A tryptophan sits in a surface loop of this target, between a valine and a proline, in a site that mixes hydrophobic side chains with acidic ones. The protein, from Chloroflexota, is annotated as mitochondrial palmitoyl-protein thioesterase ABHD10, and the sequence may cover only one domain.

Target: MAKCNLIFIHGLQSSSQGDKATLLRGLYPEILTPDFSGNLEARLAQLDRIIADRRDWIIIGSSLGGLMATLTACQHPERIKKLVLLAPALVWPDFVENPPAPVNVPVVIYHGEGDTVVPIEIARTLAQKVFTNLEFHAVEDDHGLYKTAHALDWASTIEGLGGWVEGLHGL

Starting binder: MAKLTKEDFDPEPLAVIDRLAAAFVERLRKRGFDEIADLYERYRRRPDGVSFLLKTAEELIAFGDELFNSPEARAAVEKIRRELR

Predicted complex (target, then binder):
Amino acid sequence: MAKCNLIFIHGLQSSSQGDKATLLRGLYPEILTPDFSGNLEARLAQLDRIIADRRDWIIIGSSLGGLMATLTACQHPERIKKLVLLAPALVWPDFVENPPAPVNVPVVIYHGEGDTVVPIEIARTLAQKVFTNLEFHAVEDDHGLYKTAHALDWASTIEGLGGWVEGLHGL
Amino acid sequence: MAKLTKEDFDPEPLAVIDRLAAAFVERLRKRGFDEIADLYERYRRRPDGVSFLLKTAEELIAFGDELFNSPEARAAVEKIRRELR
Repeated sequence: MAKCNLIFIHGLQSSSQGDKATLLRGLYPEILTPDFSGNLEARLAQLDRIIADRRDWIIIGSSLGGLMATLTACQHPERIKKLVLLAPALVWPDFVENPPAPVNVPVVIYHGEGDTVVPIEIARTLAQKVFTNLEFHAVEDDHGLYKTAHALDWASTIEGLGGWVEGLHGL
Repeated sequence: MAKLTKEDFDPEPLAVIDRLAAAFVERLRKRGFDEIADLYERYRRRPDGVSFLLKTAEELIAFGDELFNSPEARAAVEKIRRELR
């Protein structure tokens, strides 16, 4: 399998020291888990500098990091191989004024059925309007997706080997 | 798990963050995003929707225009956040 550029983007209230970033570094020692700070514009500028002109990016984004991943894929679809989004927060105030055009980059989303912070109905509806190549997975979990992230077959999810390890579908 | 309702919170700051969500719903409708606006309105109105309102307000303040990011809005978010703890 060809080497890909792998990056995890944390949420608004998290950091590179969060649980999901730590988990992914343990599984993929070469994964980038940068710290992002400031407003959305500043965070996107930080991400743009990291992405640079490299290609074959696989972006894993949680909550706000999922929005950042989406916007980056809309801007540079030719550089992004795949998105893996965990409870992405796809609605933002700028959406009303300048929504992104639909993007055809392969996207896999996991969202908790018990998510009381970002209701799954809102996430599904928005994802279906933005992503034309989408696998959306409703799972038994909350907004943090901690149980799901630790049970997920990351190799299968990242590499797109036809989807689900049998146990993950039943989570 | 016991579910907190809007009745369990200070009504003044709760009304502030509710108004932010209502303003966002109107913005969505004005741009033609009626399906999403309907979903936001439904969850905004739920008796147990305080966590939804708080998260929505936090995002609107952090990434919205200056209308959402006021001292009143920031104070209300902080008050409700403490009450949830």

The binder was an 85-residue helical miniprotein that met the target with its first three helices. All complexes were computer models, so structures and outcomes alike are predictions, not measurements. Each mutant was built on and compared with the reference, the best design up to that point. Mutated residues always belong to the binder, and the residues they touch to the target.

## Mutant 1: position 62

Ala62, on helix 3, only grazed the target's Asn39. With Ala62 to Met, the modelled interaction got stronger, and this mutant became the reference. The methionine lay against Leu12, Asn39 and Leu40, and its backbone hydrogen-bonded to that of Leu40. A long, flexible hydrophobic side chain probably reached leucines that alanine could not.

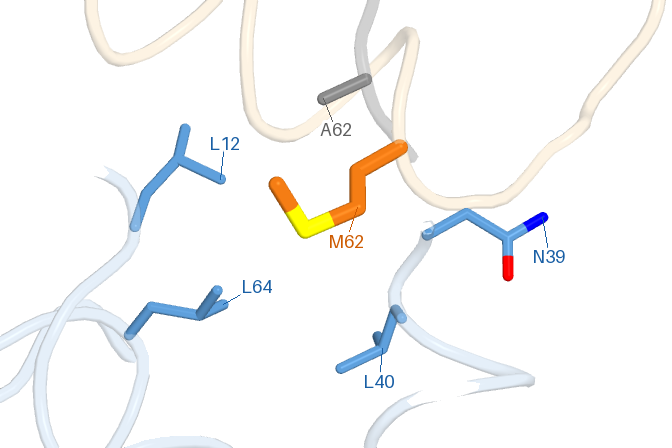
Ala62 to Met beside Leu12, Asn39, Leu40 and Leu64, with the old side chain gray, the new one orange and target residues blue. Each close-up shows one of several predicted models, with close polar atoms joined by dashes; a bond that most other predictions lack is treated as absent in the text.

## Mutant 2: positions 24, 33 and 39

Phe24 to Tyr, Phe33 to Asn and Leu39 to Ala came together. Phe24, on helix 1, had covered Val91, Pro93 and Val96; Phe33, in the following loop, Val96 and Glu97; and Leu39, on helix 2, Glu121, Ile122 and Thr125. Predicted affinity fell sharply. Tyr24 hydrogen-bonded to the Pro93 backbone, but Asn33 kept only faint contacts, Ala39 no longer reached Thr125, and the binder's Tyr43 lost its hydrogen bond to Glu121. Thinner hydrophobic packing may have outweighed the new bond.

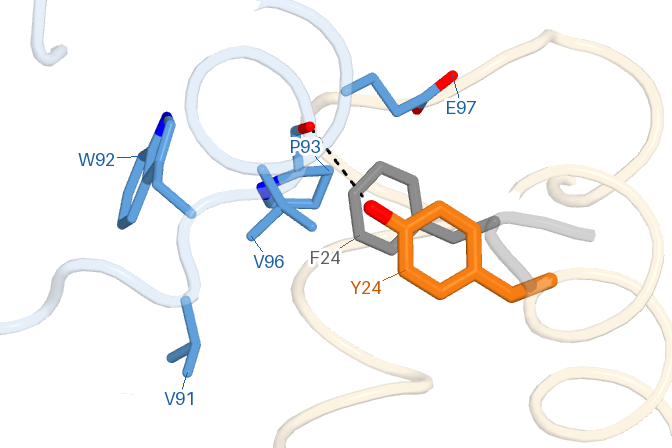
Phe24 to Tyr, with target residues Val91, Pro93, Val96 and Glu97.

## Mutant 3: positions 31, 52 and 60

This mutant combined Arg31 to Tyr, Phe52 to Leu and Leu60 to Gly. Arg31, on helix 1, had brushed Glu97. On helix 3, Phe52 had rested on Pro119 and Ile122, with a backbone hydrogen bond to Thr116, and Leu60 on Pro93. It was a far poorer predicted binder and could not be placed reliably. Smaller side chains may have hollowed the interface, and glycine tends to destabilize helices.

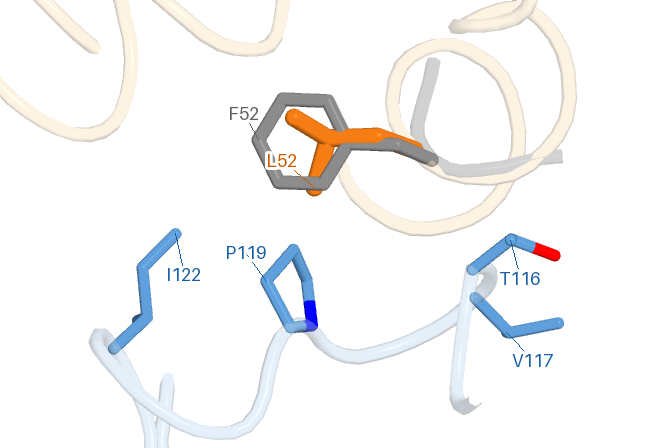
Phe52 to Leu, overlaid on the reference pose, near the target's Thr116, Pro119 and Ile122.

## Mutant 4: position 24

Phe24 to Leu replaced the ring lying over Val91, Pro93 and Val96. The predicted effect was positive, and the mutation was carried forward. Leu24 had no consistent contact with the target, so the contacts do not explain the gain. Perhaps a smaller side chain let the helices settle more comfortably.

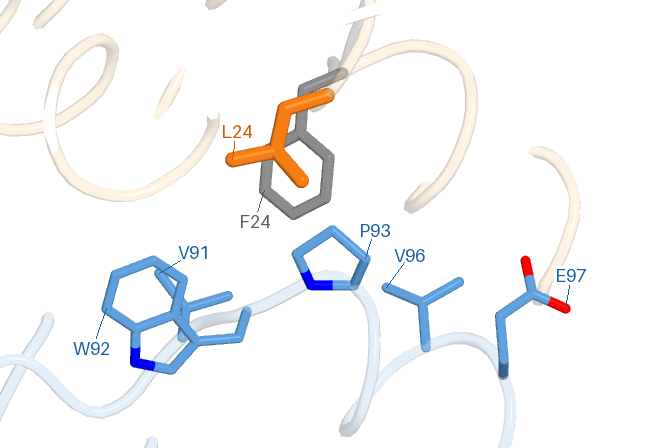
Phe24 to Leu, with target residues Val91, Pro93 and Val96.

## Mutant 5: positions 27, 35 and 58

Next came Arg27 to Gln, Glu35 to Gly and Glu58 to Asp, one on each interface helix. Arg27 had skimmed Pro93 and Val96, Glu35 had touched Thr125, and Glu58 had leaned on Leu12. The modelled interaction got much weaker, with no trustworthy binding geometry. Glycine and aspartate both favor helices less than glutamate does, which may have contributed.

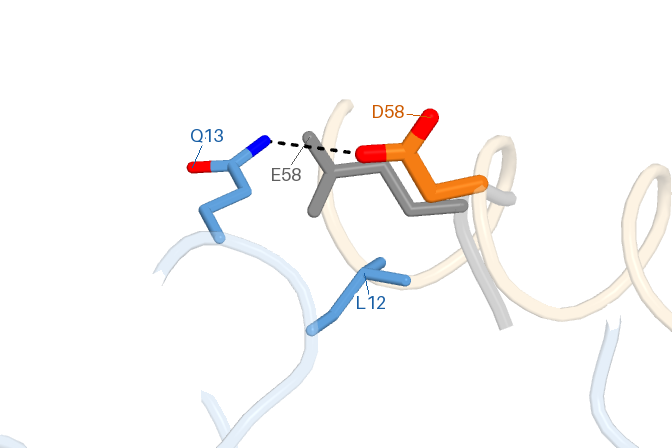
Glu58 to Asp beside the target's Leu12 and Gln13.

## Mutant 6: positions 43 and 63

Tyr43 to Leu was paired with Phe63 to Val. Tyr43, on helix 2, had contacted Pro119 and hydrogen-bonded to Glu121, while Phe63, on helix 3, had spanned Leu40, Trp92 and Pro93. The pair was predicted to be very harmful. The binder shifted, Leu43 touched Pro119 and Ile122 without the hydrogen bond, and Val63 reached only Trp92. Either loss could have loosened the fit.

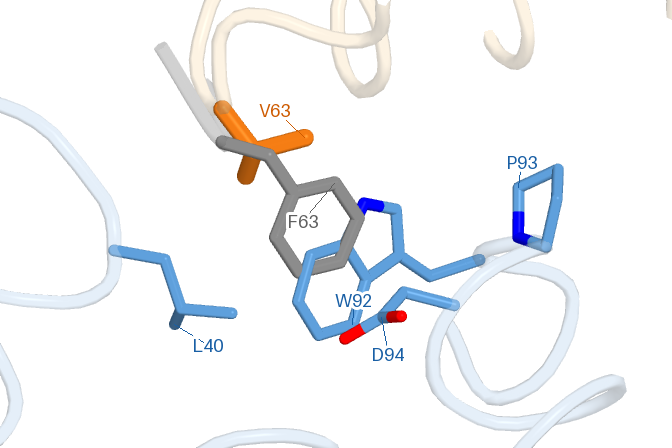
Phe63 to Val, with target residues Leu40, Trp92 and Pro93.

## Mutant 7: positions 40 and 58

Tyr40 to Met changed a helix 2 residue seated on Val91 and Ile122, and Glu58 to Leu changed the contact with Leu12. Predicted affinity dropped steeply, leaving the binder's placement uncertain. Methionine may have filled the tyrosine's space poorly, but the two effects cannot be separated.

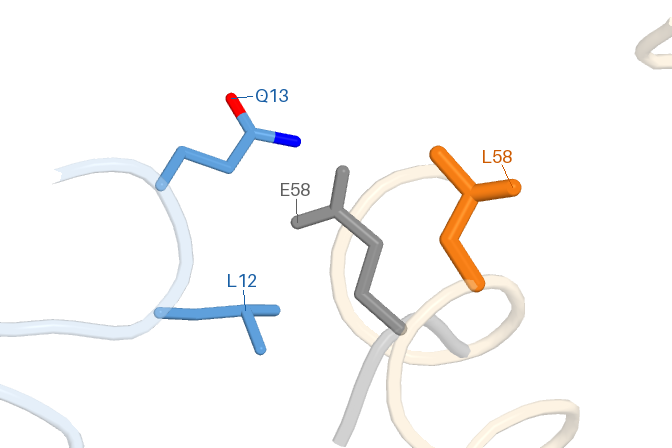
Glu58 to Leu near the target's Leu12 and Gln13.

## Mutant 8: position 43

Tyr43 to Glu, made alone, replaced the residue that touched Pro119 and hydrogen-bonded to Glu121. The result was a much poorer predicted binder. Glu43 contacted Pro119 and Ile122, but the bond was gone and contacts elsewhere rearranged. Both replacements tried here lacked the ring and this bond, suggesting that tyrosine suited the spot; glutamate probably also repelled the target's Glu121.

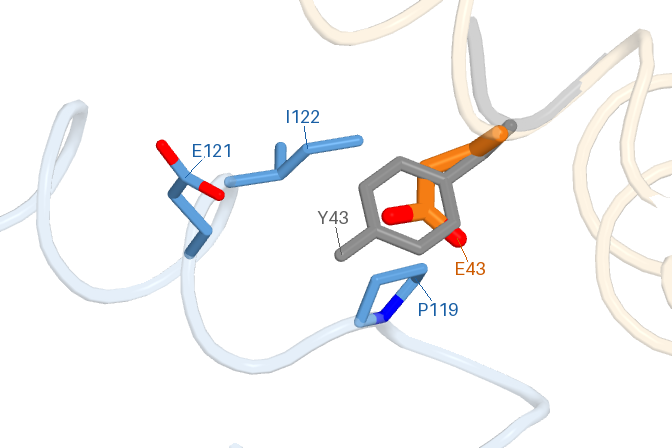
Tyr43 to Glu among the target's Pro119, Glu121 and Ile122.

## Mutant 9: position 81

Arg81 to Ser altered a helix 4 residue in marginal contact with Gln13. The predicted effect was strongly negative. Ser81 made no lasting target contact. Elsewhere, the binder's Arg31 lost its salt bridge to Glu97 while its Arg27 gained one. The local contacts do not account for so large a drop.

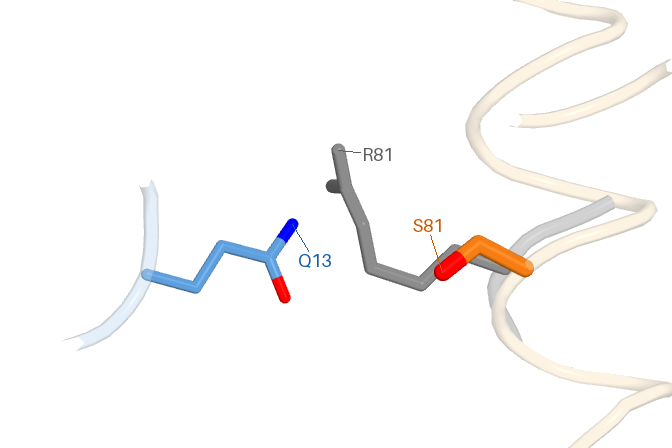
Arg81 to Ser, with the target's Gln13.

## Mutant 10: position 58

Glu58 to Trp put a large ring where glutamate had leaned on Leu12. The modelled interaction weakened greatly. Trp58 still touched Leu12, but the binder moved: its Met62 lost Leu12, its Tyr40 lost Val91, and its Lys55 lost a hydrogen bond to Ser63. The ring may have been too bulky, though that would not explain the mutants with aspartate or leucine here, which carried other changes.

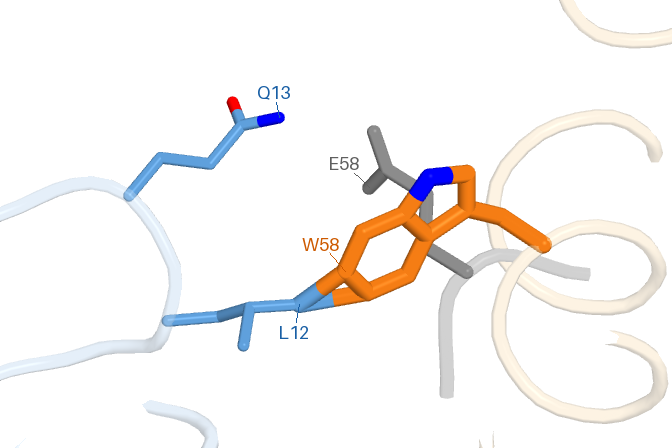
Glu58 to Trp next to the target's Leu12 and Gln13.

## Mutant 11: positions 28 and 81

Leu28 to Asp, on helix 1, accompanied Arg81 to Ile. The old residues had only lightly touched Val96 and Gln13, respectively. Predicted affinity fell a long way, and no dependable arrangement emerged. A charge beside Val96 may have been costly, although replacing Arg81 alone had also been predicted to be harmful.

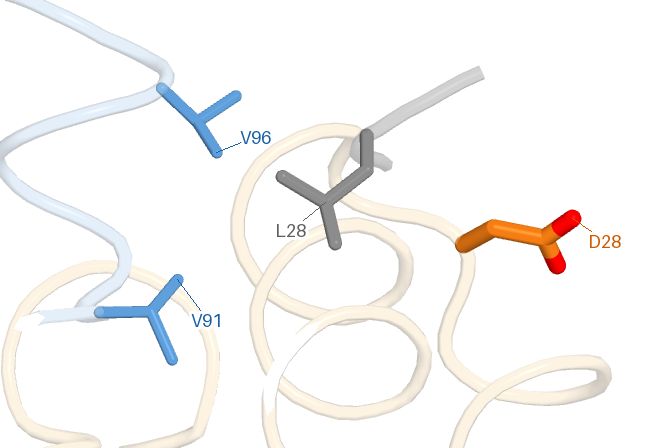
Leu28 to Asp, overlaid on the reference pose, near the target's Val91 and Val96.

## Mutant 12: positions 27, 31 and 36

Here the mutations were Arg27 to Phe, Arg31 to Tyr and Ile36 to Asp. Arg27 had grazed Pro93 and Val96, and Arg31 had hydrogen-bonded to the Val96 backbone and formed a salt bridge with Glu97. Ile36, on helix 2, had nestled against Thr125, Leu126 and Lys129. Together they were predicted to be highly harmful, and the model found no convincing placement. Removing two positive charges near Glu97 and putting a carboxylate against Leu126 were both plausible causes.

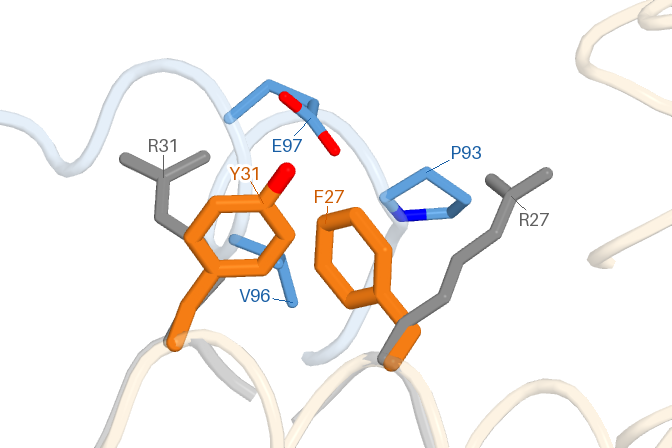
Arg27 to Phe and Arg31 to Tyr, overlaid on the reference pose, with the target's Pro93, Val96 and Glu97.

## Mutant 13: positions 31 and 63

Arg31 to Lys changed the partner of Val96 and Glu97, and Phe63 to Gln replaced the ring on Leu40, Trp92 and Pro93. This was a better predicted binder and became the reference. Lys31 hydrogen-bonded to Asn98 and the Glu97 backbone, while the binder's Arg27 took over the salt bridge. Gln63 lay against Trp92 and hydrogen-bonded to it and to the Asp94 backbone. These bonds probably outweighed losses elsewhere, including the backbone bond from the binder's Met62 to Leu40, but neither mutation was tested alone.

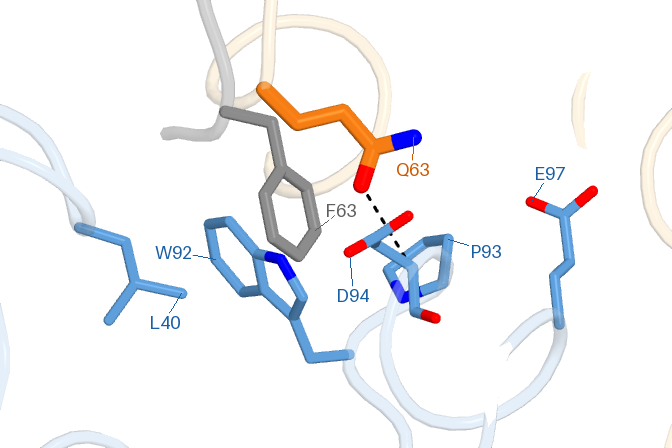
Phe63 to Gln, with target residues Leu40, Trp92, Pro93 and Asp94.

## Mutant 14: positions 27, 36 and 60

Arg27 to Lys, Ile36 to Tyr and Leu60 to Phe were made together. Arg27 had paired with Glu97, Ile36 had met Thr125, Leu126 and Lys129, and Leu60 had rested on Pro93. The modelled interaction became far weaker, and the binder's position was unresolved. Two aromatic rings may have crowded spaces that fitted aliphatic side chains.

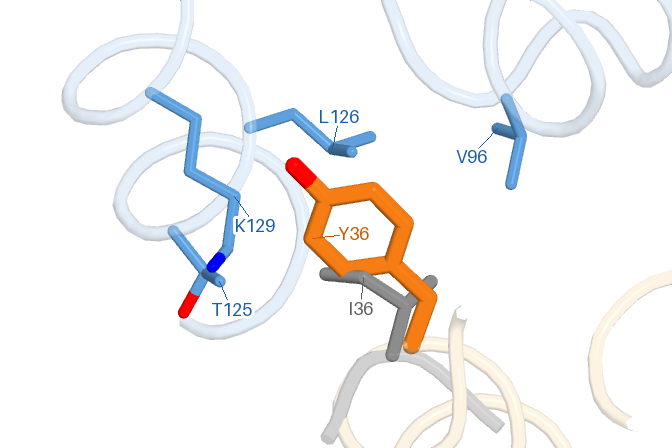
Ile36 to Tyr beside the target's Val96, Thr125, Leu126 and Lys129.

## Mutant 15: positions 33, 51 and 56

Phe33 to Ile, in the loop, joined Ser51 to Ala and Thr56 to Ile on helix 3. Phe33 had touched Glu97 and Pro99, Ser51 had lain against Thr116 and Val117, and Thr56 had just reached Pro93. Predicted affinity rose, and all three were kept. Ile33 retained Glu97, Ala51 retained both partners, and Ile56 now contacted Val91. The binder's Ile36 also gained Val96, and its Glu59 hydrogen-bonded to the Trp92 backbone. Better hydrophobic packing was a likely reason, though no single mutation can take the credit.

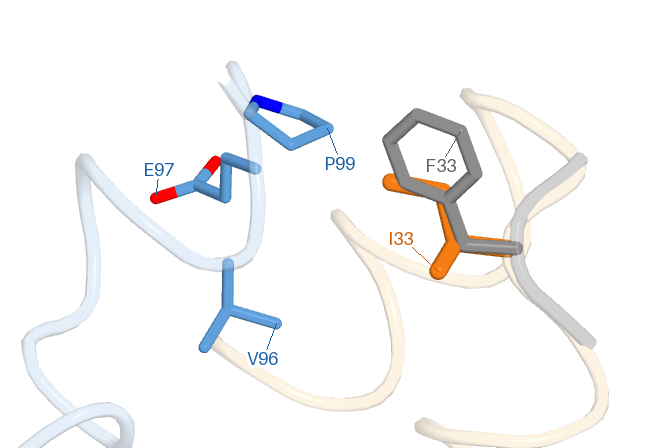
Phe33 to Ile, with target residues Val96, Glu97 and Pro99.

## What the target wants

Mutant 15 was the best design overall, a far better predicted binder than the start, with a confidently modelled interface. It carried Leu24, Lys31, Ile33, Ala51, Ile56, Met62 and Gln63.

Final binder: MAKLTKEDFDPEPLAVIDRLAAALVERLRKKGIDEIADLYERYRRRPDGVAFLLKIAEELIMQGDELFNSPEARAAVEKIRRELR

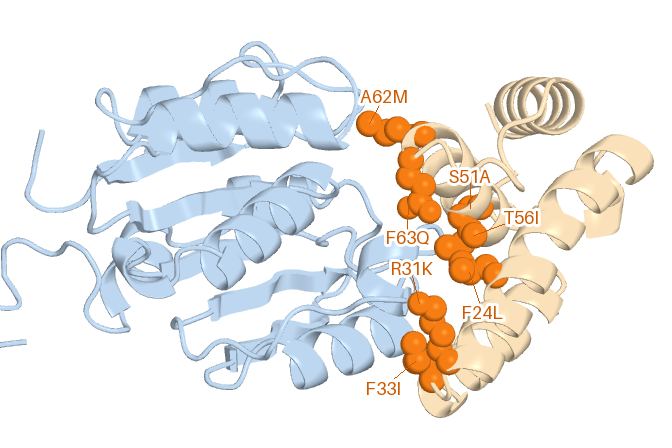
The final complex, with the target pale blue, the binder pale orange and side chains that differ from the start as orange spheres.

The predictions favor a hydrophobic center, with the binder's Ile36, Leu39, Tyr40, Phe52, Ile56 and Leu60 covering the target's Val91, Pro93, Pro119, Ile122 and Leu126. Single mutations gave the clearest evidence, supporting methionine at binder position 62 toward the target's Leu12, leucine over phenylalanine at 24, and tyrosine at 43 beside the target's Pro119 and Glu121.

Around that center, the models favor polar partners, though these were not tested singly. The binder's Arg27 and Lys31 met Glu97 and Asn98, its Arg42 met Glu121, its Glu35 met Lys129, and its Glu59 and Gln63 hydrogen-bonded at Trp92.

The predictions argue against an acid at binder position 43, tryptophan in place of Glu58, and replacing Arg81, despite its slight contact. Less certainly, since these changes came in combinations, they discourage glycine in the interface helices, aspartate at 28 or 36, and aromatic rings at 27, 31, 36 or 60.